# Designing a minibinder against a Bacillales DNA-binding protein

The target, a DNA-binding protein from Bacillales: MIPSLEEQLKVVVLTATKEAIEDGRKQLAAREWMSLKEGAVYANVSYNSFIKFRERGLKVFEIDGIKRVSKKEIDIFLEKNSY

The starting binder: MEEVKRLIRKIVKNVVKFVLTGDMDAYARVRALATELGGMDQSLHTRRLIKKQLKEMADWLLNRYAPDEEKPMHRAMLLDAFKLLFPNGEDIND

Structure prediction before any mutation:
Amino acid sequence: MIPSLEEQLKVVVLTATKEAIEDGRKQLAAREWMSLKEGAVYANVSYNSFIKFRERGLKVFEIDGIKRVSKKEIDIFLEKNSY
Amino acid sequence: MEEVKRLIRKIVKNVVKFVLTGDMDAYARVRALATELGGMDQSLHTRRLIKKQLKEMADWLLNRYAPDEEKPMHRAMLLDAFKLLFPNGEDIND
Repeated sequence: MIPSLEEQLKVVVLTATKEAIEDGRKQLAAREWMSLKEGAVYANVSYNSFIKFRERGLKVFEIDGIKRVSKKEIDIFLEKNSY
Repeated sequence: MEEVKRLIRKIVKNVVKFVLTGDMDAYARVRALATELGGMDQSLHTRRLIKKQLKEMADWLLNRYAPDEEKPMHRAMLLDAFKLLFPNGEDIND
């Protein structure tokens, strides 16, 4: 019935982690342009999964090795692939 | 125990911000908060449990959100910050 100290600490860390990631997602949703890393957070997928979206048609803008993706393009890609 | 949990929540928030954005101010806050938490009256067992949970969360975050080239350095930085939970050096990771 009463959770152990270890279980209590695990819940605190997991809950705080989830809240912090969602706060980050909300902040990124107000931005038009994002790095690939930020895009993965916004799209709620792993970084490795997100970078594979480029091979599946996600438009990524690149100038002098700097890669950026727009919120609009992420939303279009996700909507197109959400059957 | 509520103050310990409050500091843990703040540490987690700043670890997430550091991993997701590379914000060095967030990293500095992790170090300051870990020092503050380490200064509280806690058993060695409790300190080890806290470090275990923070390390597992940090590893999960880095594995999910960090490019491979960032992972080793950022993991080392976070583990170094978590040593501050042990002001007398009881965290022996040889």

All structures and changes in binding described here are computed, not measured.

## Helices 1 and 3 along the target

Round 1 tries M1I/M57T, for which we'd expect far weaker binding than the starting design's. The binder's N-terminal M1 rests on target L5, and its M57, in helix 3, on target V13 and T17. Shorter, branched replacements may not reach these partners, but no reliable pose emerges to check.

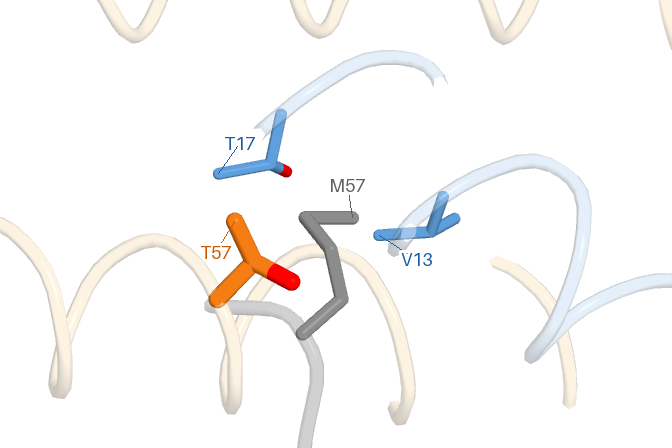
M57T near target V13 and T17, with the old side chain gray, the new one orange and target residues blue. Only one of the repeated predictions is pictured each time, with dashes for its possible hydrogen bonds; the text counts only contacts that most of the models share.

In round 2, I8R/E70D looks very damaging to predicted binding. A charge replaces helix 1's nonpolar contact with target V12, and the helix 4 acid that pairs with target K37 is shortened. Either could matter, since the model again cannot place the binder with confidence.

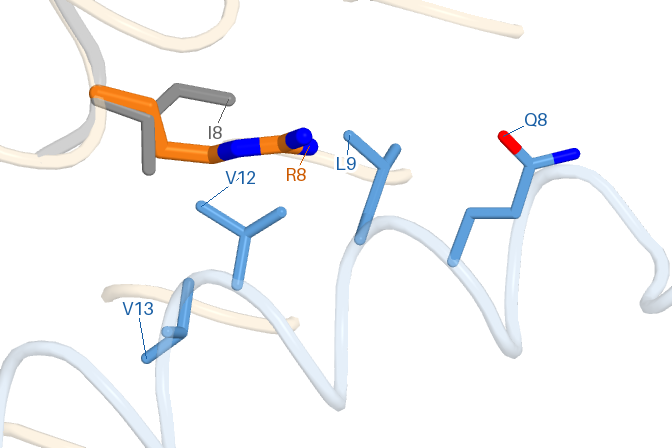
I8R, laid onto the earlier pose, near target Q8, L9, V12 and V13.

Bearing R9K/L20A/L49A in round 3, the binder is predicted to bind much less strongly. K9 still reaches target A16, but the alanines give up the leucines' packing on target V41, L5 and E6. The pose shifts, bringing A20 against target L28, which suggests that the leucines help hold the binder in register.

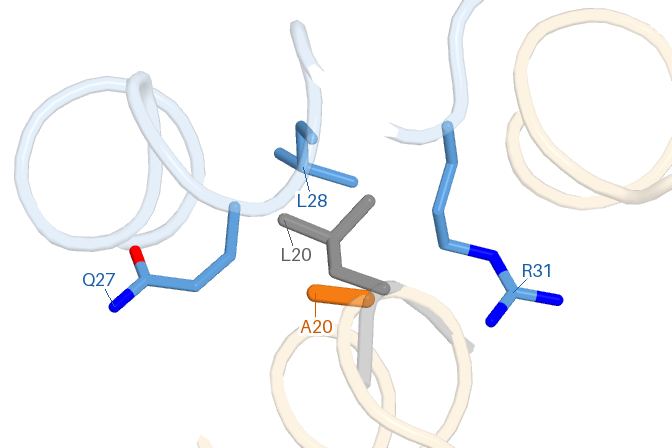
L20A, with the old binder laid onto the new pose, near target Q27, L28 and R31.

## Around target K37 and the N44–S46 loop

For round 4's K5F/L7T/Y65W variant, we'd expect stronger binding, and it becomes the running best. In helix 1, F5 trades a hydrogen bond to target Q8 for packing across target L5, Q8, L9 and V12. In helix 3, Y65 lies against only target V41, whereas the larger W65 also covers target I21, A40 and S46 and hydrogen-bonds to the target's V45 backbone. T7 makes no lasting contact, so the aromatics are the likelier contributors.

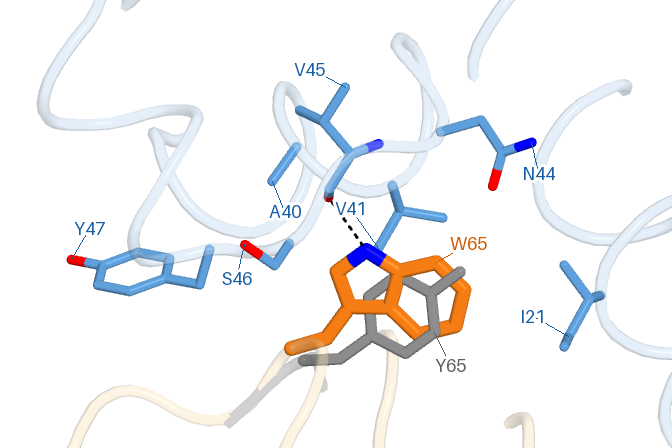
Y65W among target I21, A40, V41 and N44 through Y47.

Round 5's G22D/A34L/A66V seems to help predicted binding and is carried forward. D22, in a binder loop, forms a salt bridge with target K37, while the binder's E70 loses its own. L34 stays off the target and V66 only grazes target K37, so the new charge pair is a plausible but unproven cause.

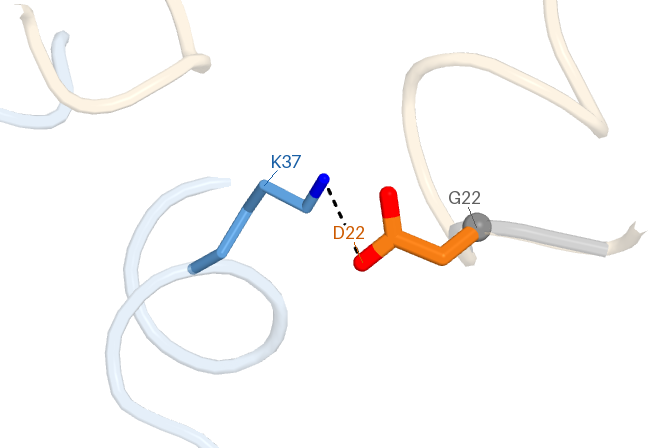
G22D beside target K37.

With L49F/M57F/R64K in round 6, the binder is modelled as binding less strongly. In helix 3, F49 slips off target L5, while F57 keeps methionine's partners. K64 retains a backbone hydrogen bond with target Y47 but loses arginine's bonds to target N44, perhaps because one amine cannot replace a broad guanidinium group.

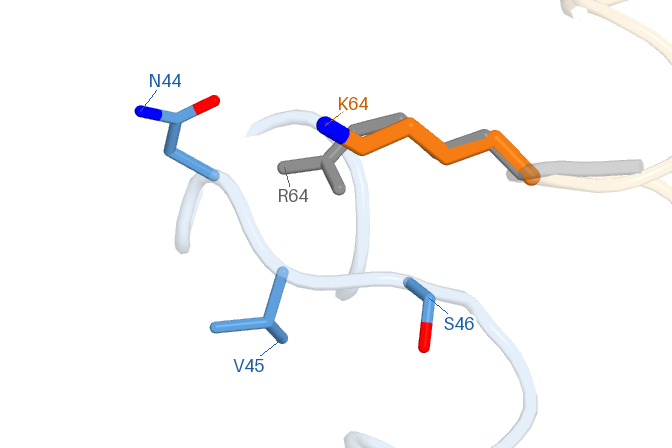
R64K beside target N44, V45 and S46.

For W65Y/H74M/N88G, in round 7, we'd expect binding to fall below the running best's. Positions 74 and 88 have little or no contact with the target. Tyrosine retreats to target V41 alone, and R64 loses a hydrogen bond to target N44, suggesting that tryptophan also supports its neighbor.

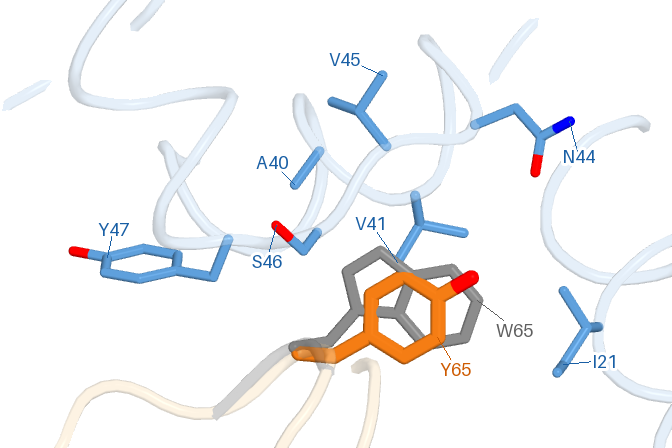
W65Y among target I21, A40, V41 and N44 through Y47.

Round 8's L49M/I50W/R64L appears to hurt predicted binding. M49 preserves leucine's contacts, but the bulky W50 scarcely meets target L9, against which isoleucine sits well. L64 has no polar side chain to offer target N44, so those hydrogen bonds disappear.

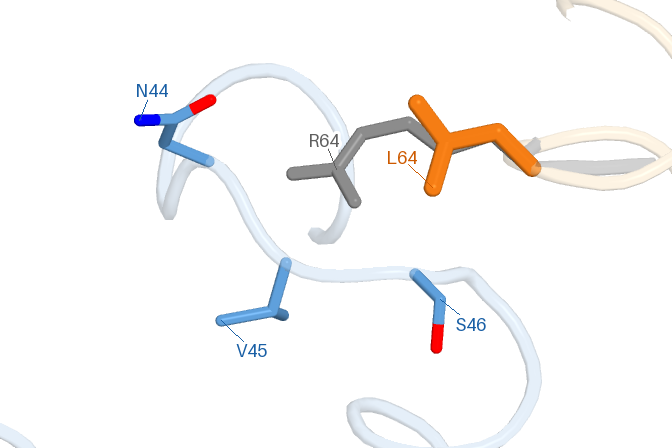
R64L beside target N44, V45 and S46.

Carrying F5K/W65Y in round 9, the binder should bind less strongly, by prediction. K5 regains its hydrogen bond to target Q8 but leaves target L5 and L9, and Y65 again reaches only target V41. This reversal supports the value of the aromatic pair without separating their contributions.

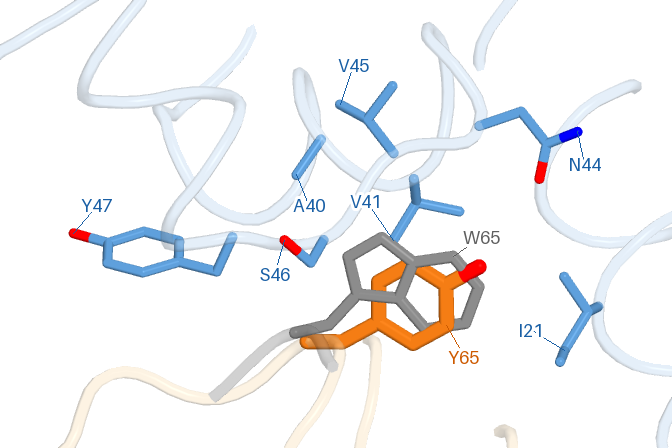
W65Y near target I21, A40, V41 and the N44–S46 loop.

## The middle of the interface and its flanks

For round 10's V16F/Q53H, we'd expect binding on par with the running best, which stays unchanged. In helix 1, F16 keeps target A20 and I21 but leaves target T17; in helix 3, H53 adds target V13. Binder L20 gains contacts while F5 and L49 lose target L5, so gains and losses may cancel.

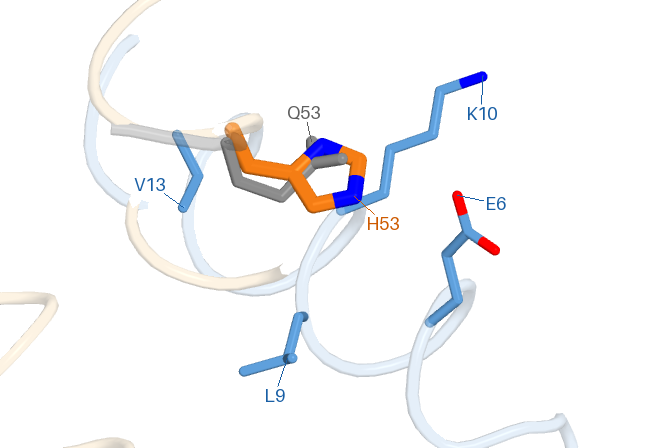
Q53H near target E6, L9, K10 and V13.

In round 11, V12A/L20K/M57Q sharply lowers predicted binding. Helix 1's A12 no longer reaches target A16 and T17, K20 puts a charge against target V41, and Q57 hydrogen-bonds to target T17 in place of packing. New salt bridges to target E19 apparently cannot repay the loss of nonpolar contact.

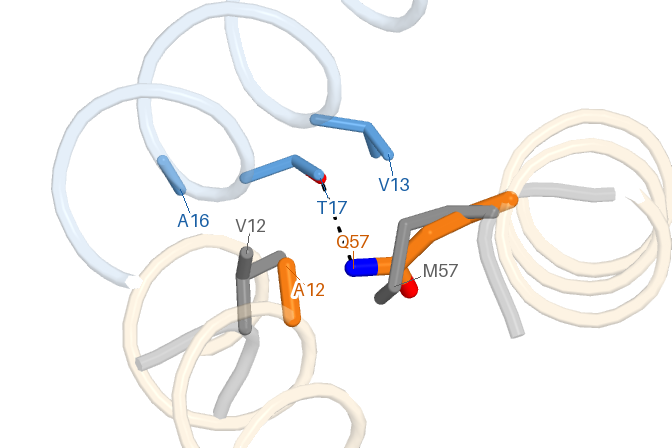
V12A and M57Q near target V13, A16 and T17.

Bearing D22N/L54K in round 12, the binder is expected to bind far less strongly, and its pose is uncertain. Neutral asparagine cannot form a salt bridge with target K37. L54 only brushes target V13, so lysine there might instead disturb the binder's own core.

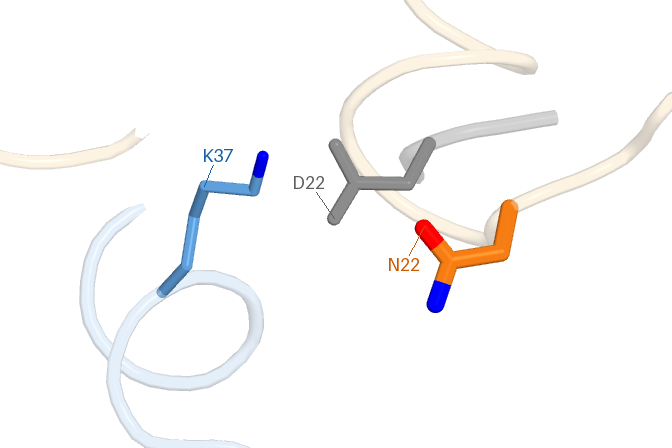
D22N, laid onto the earlier pose, beside target K37.

For M57Q/W65D, in round 13, we'd expect much weaker binding. Q57 keeps its packing partners and hydrogen-bonds to target T17. The small, charged D65, however, abandons target I21, A40 and V41, and R64 loosens its hold on the target loop. Uncovering that nonpolar patch is the likelier cost.

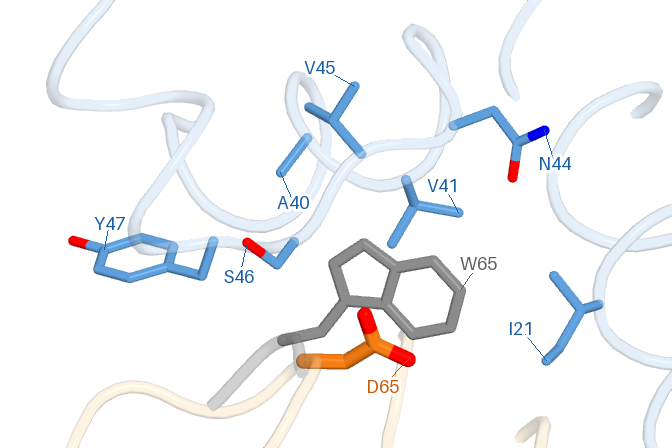
W65D among target I21, A40, V41 and N44 through Y47.

Round 14's V16F/V19M seems to strengthen predicted binding, giving a new running best. F16 now reaches target V41 as well as A20 and I21, and binder L20 adds target K37 and E38. M19 keeps the backbone hydrogen bond to target K37. Since V16F with Q53H makes no clear difference, the benefit appears to depend on the accompanying substitution.

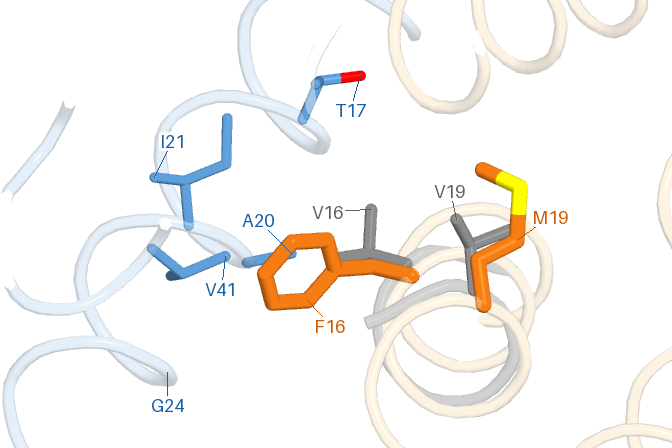
V16F and V19M near target T17, A20, I21, G24 and V41.

With M19W/D22Y/L49M in round 15, the binder is predicted to bind far more weakly. W19 retains the backbone bond, but Y22 forfeits the salt bridge to target K37. M49 loses target L9, and F16 loses target V41. As in round 12, removing the acid accompanies a steep drop, though never as the sole substitution.

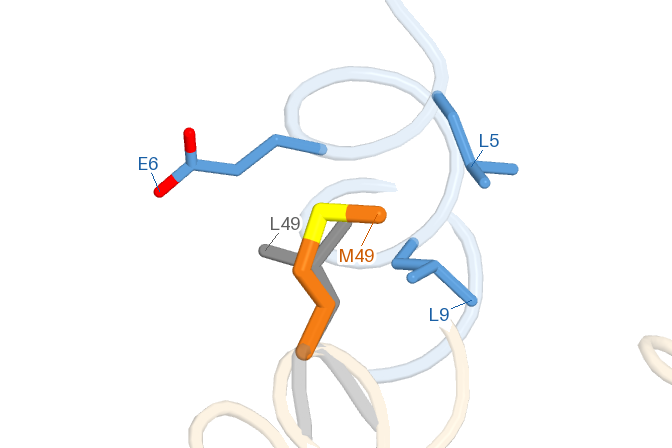
L49M near target L5, E6 and L9.

## Helix 3 and the residues beyond it

For round 16's I50Y/L54I/E70L, we'd expect binding well below the running best's. Y50 still lies on target L9, while I54 loses a faint contact with target V13. L70 cannot keep the salt bridge to target K37 that E70 has regained in the running best. Binder F16, L20 and W65 also shed contacts, suggesting a wider disturbance.

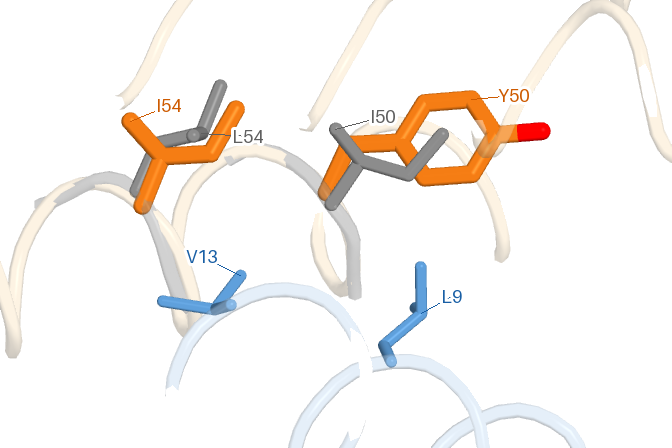
I50Y and L54I near target L9 and V13.

Round 17's I8H/L49V looks neutral for predicted binding and is not kept. H8 moves from target V12 to target L9, while the shorter V49 touches only target E6. This end of the interface seems to tolerate some thinning, although the contacts do not explain why.

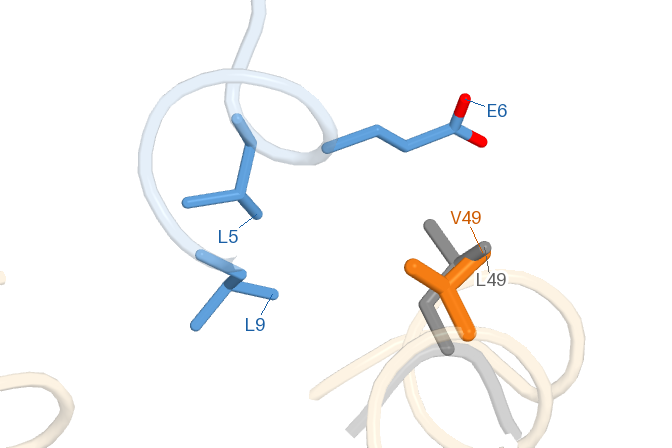
L49V near target L5, E6 and L9.

Bearing V12F/R64L/P67L in round 18, the binder is expected to bind much less strongly. F12 loses target T17 despite its size, L64 gives up the hydrogen bonds to the target's N44 and Y47 backbone, and L67, in the loop after helix 3, leaves target K37. Any of these could contribute.

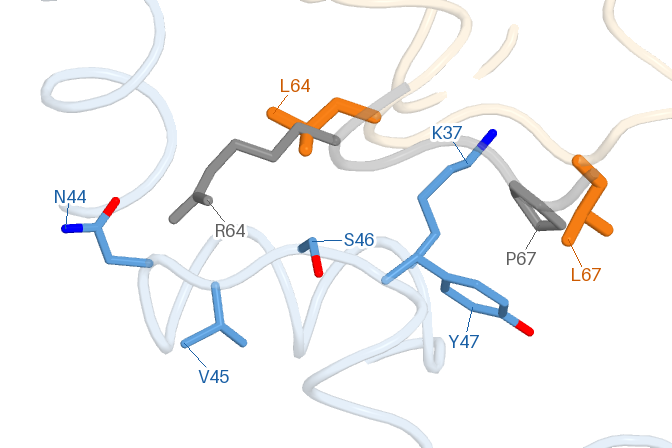
R64L and P67L near target K37 and N44 through Y47.

## The interface as a whole

The best design comes from round 14 and combines K5F/L7T/Y65W, G22D/A34L/A66V and V16F/V19M. It is predicted to bind far more strongly than the start, with a confidently modelled interface.

Its sequence: MEEVFRTIRKIVKNVFKFMLTDDMDAYARVRALLTELGGMDQSLHTRRLIKKQLKEMADWLLNRWVPDEEKPMHRAMLLDAFKLLFPNGEDIND

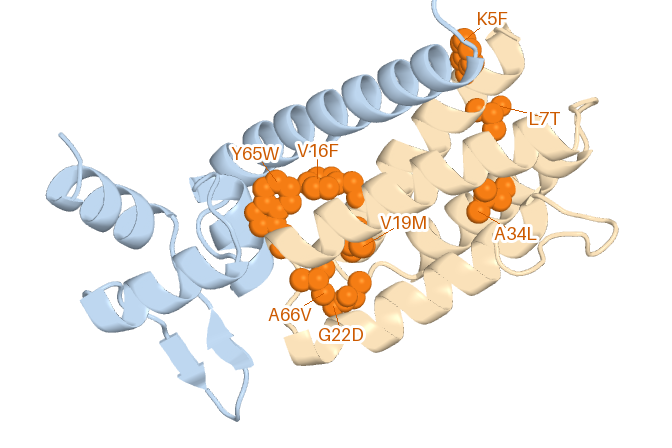
The final complex, with the target pale blue, the binder pale orange and side chains that differ from the start as orange spheres.

The predictions favor nonpolar coverage of the target's helical face: binder F5 over target L9 and V12, binder V12 and M57 around target T17, and binder F16, L20 and W65 around target V41. They also favor specific polar partners, with acids at binder positions 22 and 70 for target K37, and arginine at 64 for the target's N44 loop.

The predictions argue against charges or very small side chains at binder positions 12, 20 and 65, aromatic bulk at 50, and removal of D22 or R64. Because every round changes several residues, these preferences remain inferences from combinations.